# Walking through a nanobody interface with ribonuclease VapC

The starting design is a 119-residue nanobody set against a helical surface of the cyanobacterial ribonuclease VapC. All structures and changes in binding here are predictions, not measurements.

Target: MLLDTSGLLCYVHRDEPQHEKAVQLVDGAGSRLLTHSHVLAELIALALVRRLPRTKVLEFVVDLVDNPDIEIVWVDESRHREAMQLLVNRQDKTYSLCDAVSFVLMRQRGISDALTTDCHFEQEGFIRLLPPAS

Starting binder: QVQLVESGGGLVQAGGSLRLSCAASGSLEGVRRMGWYRQAPGKQRELVAAIGSFRLIRYADSVKGRFTISRDNAKNTVYLQMNSLKPGDTAVYYCNLLYGLDDRRANYWGQGTQVTVSS

In silico complex, binder last:
């Protein structure tokens, strides 16, 4: 399961409508959890905007990185170029670079499920585990 | 200094349940992560369950679905509910609290409580 920024926000922020589902999916995961450095950067910035307690957010990110059950991909030049190639090939979409890194990784690892509220994952042919309430 | 007192260990038959408690002498406010580890004779100490900031919870694969970690900040206590116990769960169980980041880290351990699961 790929952990996306919006899914991690649902996991940490009780006021999110899908908080409980995000917690259940992460805590009940029998498969490996995967994320990457651009997601972590987005999460820290988003938590500031949402006024989450900064010390707790930093502790969370440190513990996430230190958790051996969670693989962290550190985006390097090679992965950046792969993600940019995807964006160039999808000029009709409004994907972020972070989305594109996620999509490239999910394909390379054979992962179809993402902890996300973002419809972009469905547009690229992945499973969005946290679709918004109707 | 924080002192940790574990309780709730004992002898139980396979399929039974136990609830471990870890009472802290100080507030759990500001705790970064708390957890339960176990050590069987001749084996390395291993993580059983941990709960961190924003309730980031982790379980060892061998206990997922059977064990539940929780905390009660009003009582300064962390719990491990152990259901469907197996003989392989036999070990000394240790409570651990971690405070702070980087060079201000403080790491506290309990004395351990024995859990023995008979067949």
């Amino acid at each position: 399961m790929l952990l996306d920024t919006s899914g991690l926000l649902c996991y940490v922020h009780r006021d999110e409508p899908q908080h409980e589902k995000a917690v259940q999916l992460v805590d009940g995961a029998g498969s490996r959890l995967l994320t990457h450095s651009h997601v972590l950067a987005e999460l820290i910035a988003l938590a500031l905007v949402r006024r989450l307690p900064r010390t707790k957010v930093l502790e969370f990110v440190v513990d996430l990185v230190d958790n051996p059950d969670i693989e962290i991909v550190w985006v390097d030049e090679s992965r950046h170029r792969e993600a940019m190639q995807l964006l160039v090939n999808r000029q009709d979409k409004t994907y972020s670079l972070c989305d594109a890194v996620s999509f490239v990784l999910m394909r390379q690892r054979g992962i179809s499920d993402a902890l996300t509220t973002d419809c972009h994952f469905e547009q690229e042919g992945f499973i969005r585990l946290l679709p918004p309430a109707s | 200094q924080v002192q940790l007192v574990e309780s709730g260990g004992g002898l139980v038959q396979a399929g039974g349940s136990l609830r471990l408690s870890c009472a802290a002498s100080g507030s759990l406010e500001g705790v970064r992560r708390m957890g339960w580890y176990r050590q069987a004779p001749g084996k390395q100490r291993e993580l059983v369950a941990a709960i961190g900031s924003f309730r980031l919870i982790r379980y060892a694969d061998s206990v997922k679905g059977r064990f539940t970690i929780s905390r009660d900040n009003a009582k300064n206590t962390v719990y491990l509910q152990m259901n469907s116990l197996k003989p392989g769960d036999t070990a000394v169980y240790y409570c651990n609290l971690l405070y702070g980041l980087d060079d201000r880290r403080a790491n506290y351990w309990g004395q351990g409580t024995q859990v023995t699961v008979s067949s």

Numbering runs sequentially along each chain, without an antibody scheme. The binder's CDR2 supplies most contacts: Phe54 and Leu56 cover a hydrophobic patch around target Phe60, with Ser53, Arg55 and Arg58 alongside. Binder Val31 and Arg32 in CDR1, and Leu101 in CDR3, meet the helix carrying target Lys56, Glu59 and Asp63.

## Round 1: R32Y+R58V

Binder Arg32 lies against target Glu59 and forms a salt bridge with Asp63, while binder Arg58 rests on target Asn67 and Pro68. With both replacements, the binder is predicted to hold the target far less firmly, so the starting design stays. The variant cannot be placed reliably. Losing the salt bridge may matter, but the two effects cannot be separated.

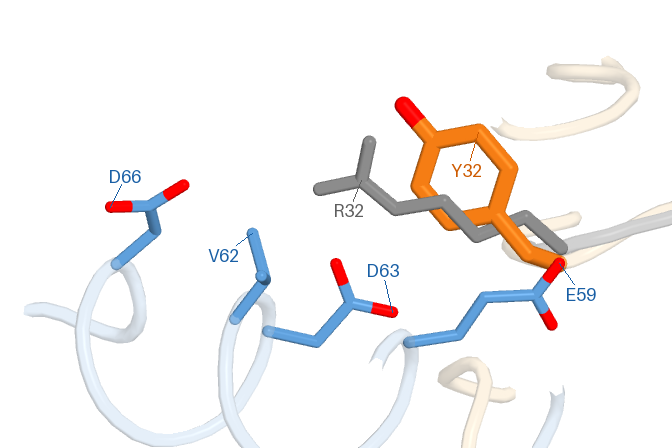
R32Y overlaid on the earlier pose near target Glu59 and Asp63, with the old side chain gray, the new one orange and target residues blue. Each close-up shows one of several predicted models, with close polar atoms joined by dashes; the text follows the consensus of the predictions, so the two can differ.

## Round 2: G30D+I57K

Binder Gly30 in CDR1 grazes target Lys56 and Glu59, and binder Ile57 in CDR2 grazes target Tyr11 and Asp27. Compared with the best design so far, the pair gives tighter predicted binding, and both are kept. The new side chains remain peripheral, though binder Glu29 gains a backbone hydrogen bond to target Lys56. Each new charge has an opposite one nearby, which may help, but neither can be credited alone.

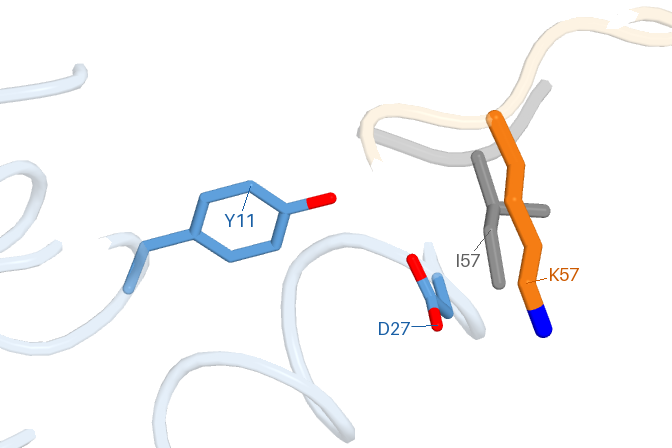
I57K beside target Tyr11 and Asp27.

## Round 3: R105E

Binder Arg105 in CDR3 has no lasting contact with the target. The modelled association with R105E is favored over the best design so far, and it is carried forward. Glu105 makes no steady contact either, and binder Arg55 now sits near the like-charged target Arg14. These contacts do not explain the gain.

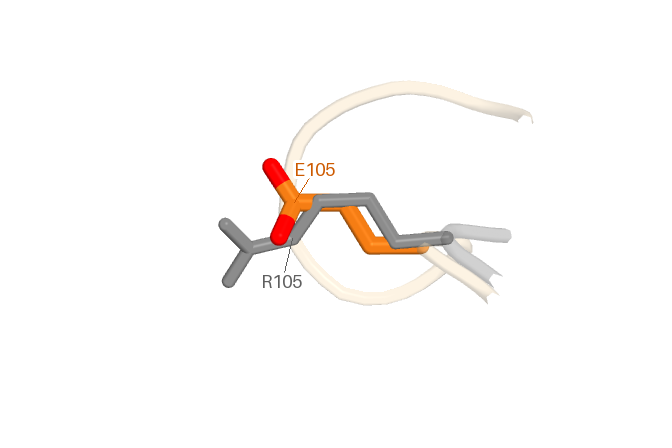
R105E, with no target residue close enough to draw.

## Round 4: M34A+S53N

Binder Met34 in CDR1 makes no steady target contact. Binder Ser53 touches target Lys56 and Phe60 and hydrogen-bonds to Glu59. The pair is expected to strengthen the complex, and both are adopted. Ala34 stays off the interface, while Asn53 keeps the Lys56 and Glu59 contacts but leaves Phe60. Binder Val31 loses its backbone hydrogen bond to target Lys56. This round alone cannot assign the credit.

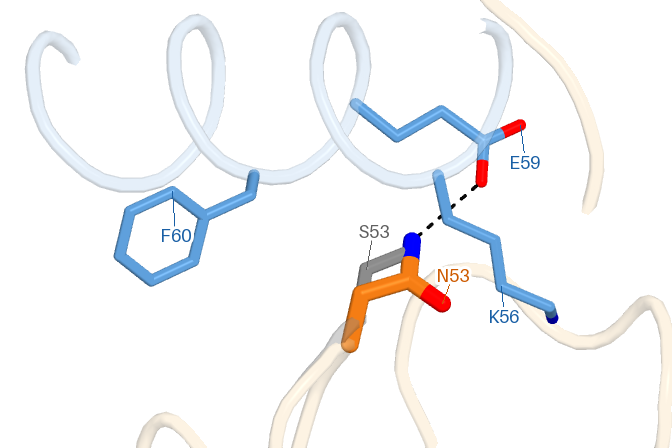
S53N among target Lys56, Glu59 and Phe60.

## Round 5: N53S

Binder Asn53 leans on target Lys56 and hydrogen-bonds to Glu59. Returning to serine has an unfavorable predicted effect, so Asn53 stays. Ser53 regains target Phe60 and binder Val31 recovers its hydrogen bond, but binder Arg32 loses close packing with target Asp63. With Ala34 present, asparagine itself helps, perhaps because its longer amide meets Glu59 in a geometry that suits neighboring contacts.

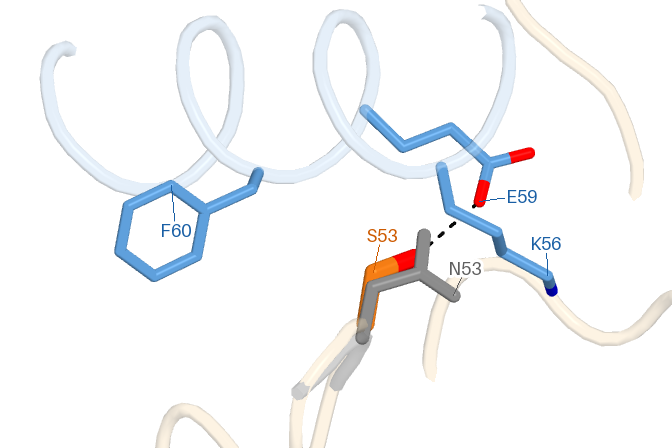
N53S next to target Lys56, Glu59 and Phe60.

## Round 6: G100L

Binder Gly100 in CDR3 only brushes target Glu59. With G100L, the modelled binder holds the target much less firmly, and glycine is retained. Leu100 adds no real contact. Binder Lys57 gains packing with target Asp27, but binder Arg32, Arg58 and Leu101 lose theirs with target Asp63, Asn67 and Glu59, respectively. The loop may need glycine's small size or backbone freedom.

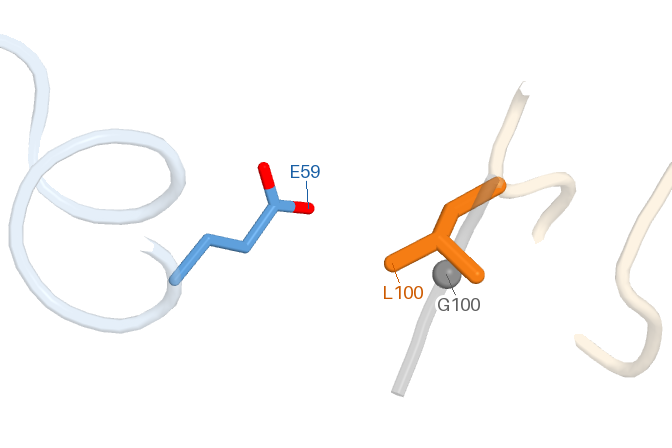
G100L near target Glu59.

## Round 7: R32Q

Binder Arg32 lies along target Glu59 and Asp63, forming a salt bridge with the latter. Compared with the best design so far, R32Q gives far looser predicted binding and is dropped. No trustworthy placement emerges. Glutamine is polar but shorter and neutral, suggesting that this acidic patch needs arginine's reach and charge.

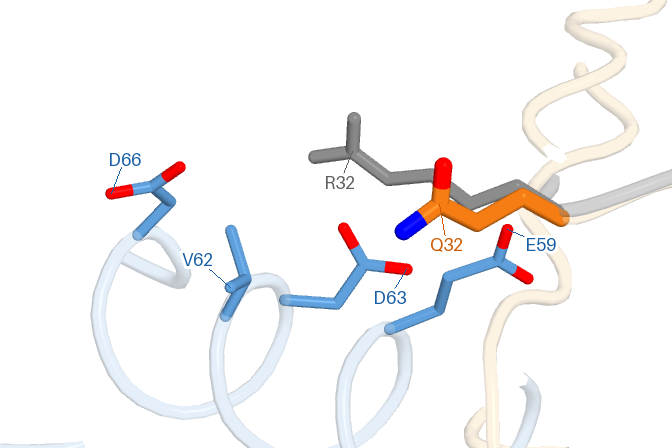
R32Q overlaid on the earlier pose near target Glu59 and Asp63.

## Round 8: L101G

Binder Leu101 nestles against target Glu59 and Val62. With L101G, the computed association is strongly disfavored relative to the best design so far, so leucine stays. Gly101 makes a backbone hydrogen bond to Glu59, but the side-chain packing disappears, as does that of binder Arg32 with target Asp63. The bond apparently cannot replace the buried nonpolar surface.

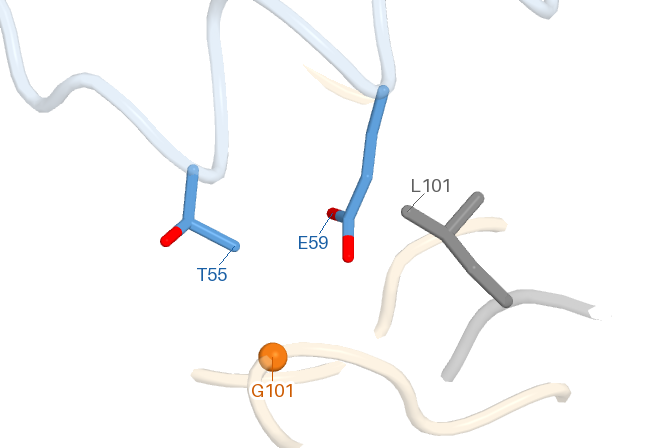
L101G near target Thr55 and Glu59, with the old binder overlaid on the new pose.

## Round 9: F54Y

Binder Phe54 sits among target Val12, Lys56, Val57 and Phe60. F54Y is expected to leave the complex about as stable, and Phe54 is retained. Tyr54 preserves all those contacts and adds a backbone hydrogen bond to target Tyr11. The shared ring probably does the work, with the hydroxyl merely tolerated.

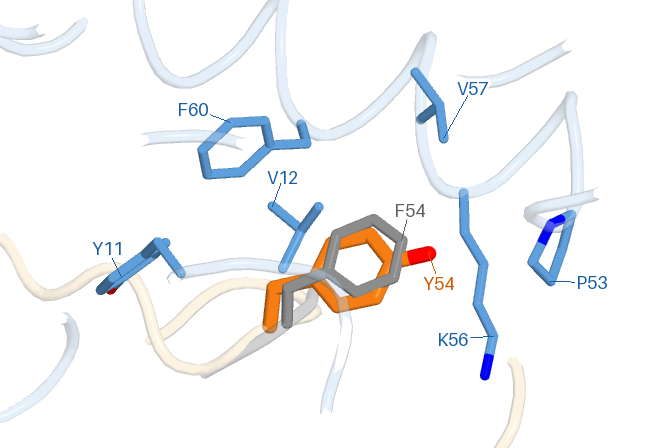
F54Y among target Tyr11, Val12, Lys56, Val57 and Phe60.

## Round 10: K57L+L101G

Binder Lys57 now forms a salt bridge with target Asp27, and binder Leu101 covers target Glu59 and Val62. The predicted effect is strongly unfavorable, and neither replacement is kept. Leu57 touches Asp27 without charge pairing, Gly101 offers only its backbone bond to Glu59, and binder Arg58 leaves target Asn67. L101G alone carries a large penalty, so the cost of K57L is unknown.

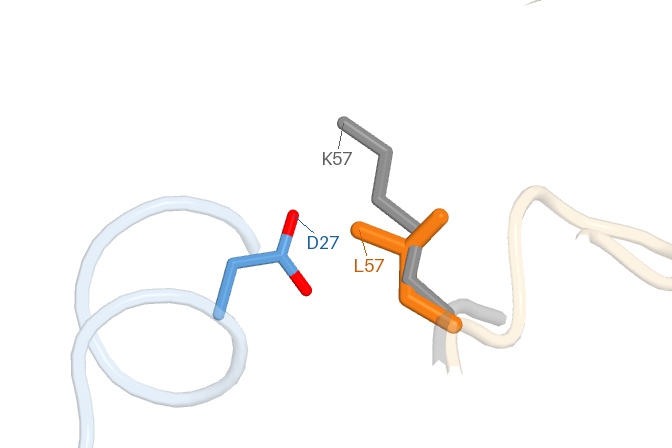
K57L beside target Asp27.

## Round 11: F54L

Binder Phe54 fills the site between target Val12, Lys56, Val57 and Phe60. With F54L, the binder is predicted to grip far less firmly, so phenylalanine stays. Leu54 misses target Val57, and binder Leu101 loses target Val62, although binder Lys57 gains packing with target Asp27. Hydrophobicity alone seems insufficient without the ring's size and flat shape.

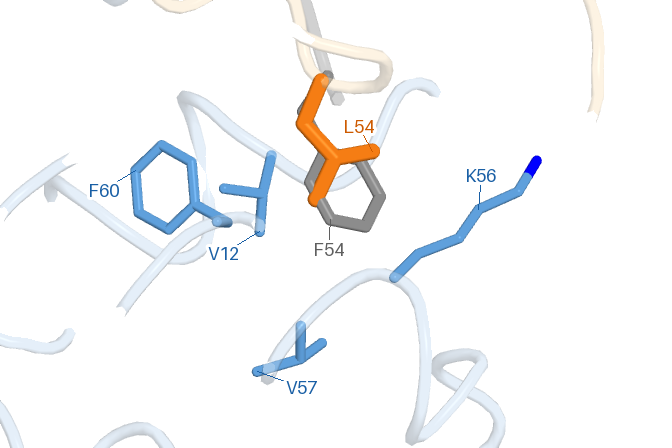
F54L among target Val12, Lys56, Val57 and Phe60.

## Round 12: F54H

The ring of binder Phe54 again starts against target Val12, Lys56, Val57 and Phe60. Compared with the best design so far, F54H gives much looser modelled binding and is discarded. His54 hydrogen-bonds to the Lys56 backbone but misses Val57. Binder Arg33, Asn53 and Arg55 lose polar links to target Asp63, Glu59 and His19, respectively. Histidine's ring is probably too small and polar here.

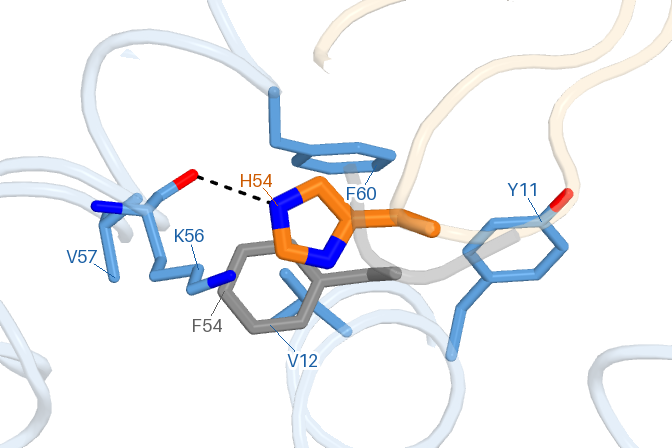
F54H among target Tyr11, Val12, Lys56, Val57 and Phe60.

## Round 13: L56F+L101G

Binder Leu56 contacts target Tyr11, Phe60, Asp63 and Leu64, with a backbone hydrogen bond to Tyr11. Binder Leu101 meets target Glu59 and Val62. The variant's predicted association is heavily disfavored, and the best design so far stands. The binder sits differently, with Phe56 against target Asn67 and Pro68 and Gly101 backbone-bonded to Glu59. Phenylalanine may crowd its original site, but L101G confounds that reading.

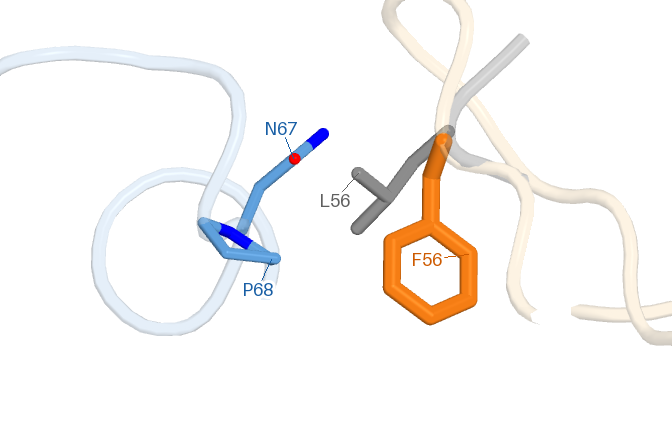
L56F near target Asn67 and Pro68, with the old binder overlaid on the new pose.

## Round 14: R58P

Binder Arg58 lies over the target loop at Asn67 and Pro68. R58P is expected to weaken the complex greatly and is not kept. Where the variant sits is uncertain. Proline removes a long side chain and constrains the backbone, and either could be responsible.

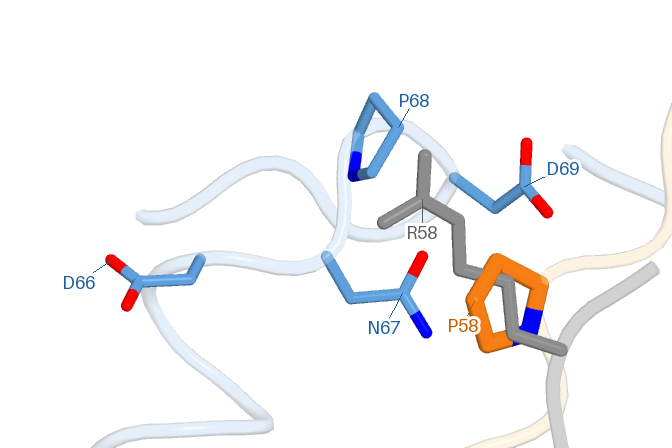
R58P overlaid on the earlier pose near target Asp66, Asn67, Pro68 and Asp69.

## Round 15: R55D

Binder Arg55 forms a backbone hydrogen bond to target Tyr11, a hydrogen bond to His19 and a salt bridge with Glu20, while lying near Arg14. The predicted effect of R55D is favorable, and it is carried forward. Asp55 keeps only the backbone bond. Relieving repulsion from target Arg14 plausibly outweighs the lost polar contacts.

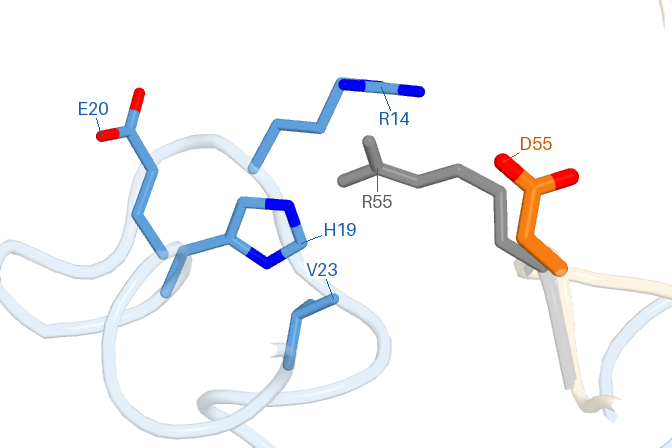
R55D near target Arg14, His19 and Glu20.

## Round 16: G100T

Binder Gly100 sits at the fringe of target Glu59. With G100T, the binder is predicted to hold the target less firmly, so glycine remains. Thr100 only skims Glu59. Binder Arg32 gains a salt bridge to target Glu59 and binder Lys57 a backbone hydrogen bond to target Asn67. However, Arg32 loses packing with target Asp63, and binder Leu101 with target Glu59 and Val62. Like leucine, threonine seems to unsettle its neighbors.

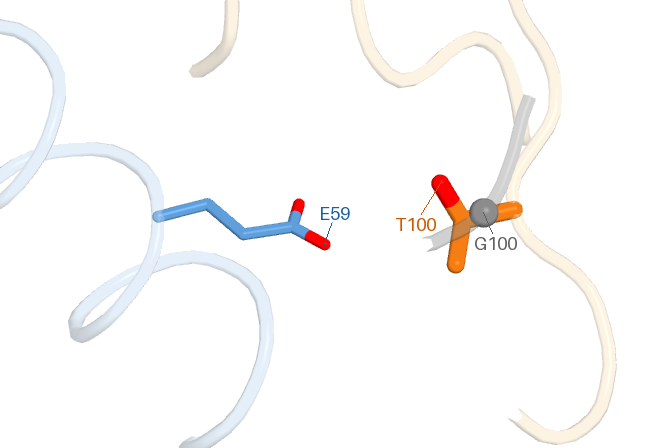
G100T near target Glu59, with the old binder overlaid on the new pose.

## The final design

The best design overall carries G30D+M34A+S53N+R55D+I57K+R105E. It is predicted to bind far better than the start, with a confidently modelled interface.

Final binder: QVQLVESGGGLVQAGGSLRLSCAASGSLEDVRRAGWYRQAPGKQRELVAAIGNFDLKRYADSVKGRFTISRDNAKNTVYLQMNSLKPGDTAVYYCNLLYGLDDREANYWGQGTQVTVSS

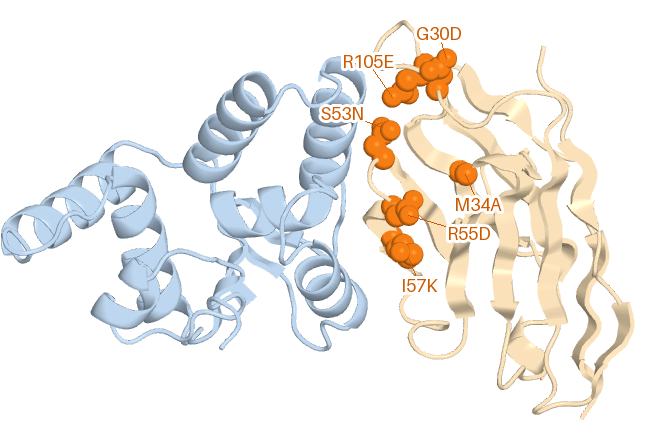
The final complex, with the target pale blue, the binder pale orange and the side chains that differ from the start as orange spheres.

## What this target wants from a binder

The predictions favor a hydrophobic center with polar partners around it. Binder position 54 needs phenylalanine or tyrosine, whose rings reach target Val57, with binder Leu56 alongside on target Phe60 and Leu64. Binder Leu101 supplies nonpolar bulk against target Glu59 and Val62, apparently helped by glycine at 100.

Around that center, the models favor binder Arg32 against target Asp63, asparagine over serine at 53, and aspartate over arginine at 55, near target Arg14. Binder Arg58 covers target Asn67 and Pro68. Binder Arg33 and Lys57 form salt bridges with target Asp63 and Asp27, though their individual value is untested, and Glu105 helps for reasons that remain unclear.

The predictions argue against leucine or histidine at binder position 54, a neutral residue such as glutamine at 32, proline at 58, adding a side chain at 100 and removing the one at 101.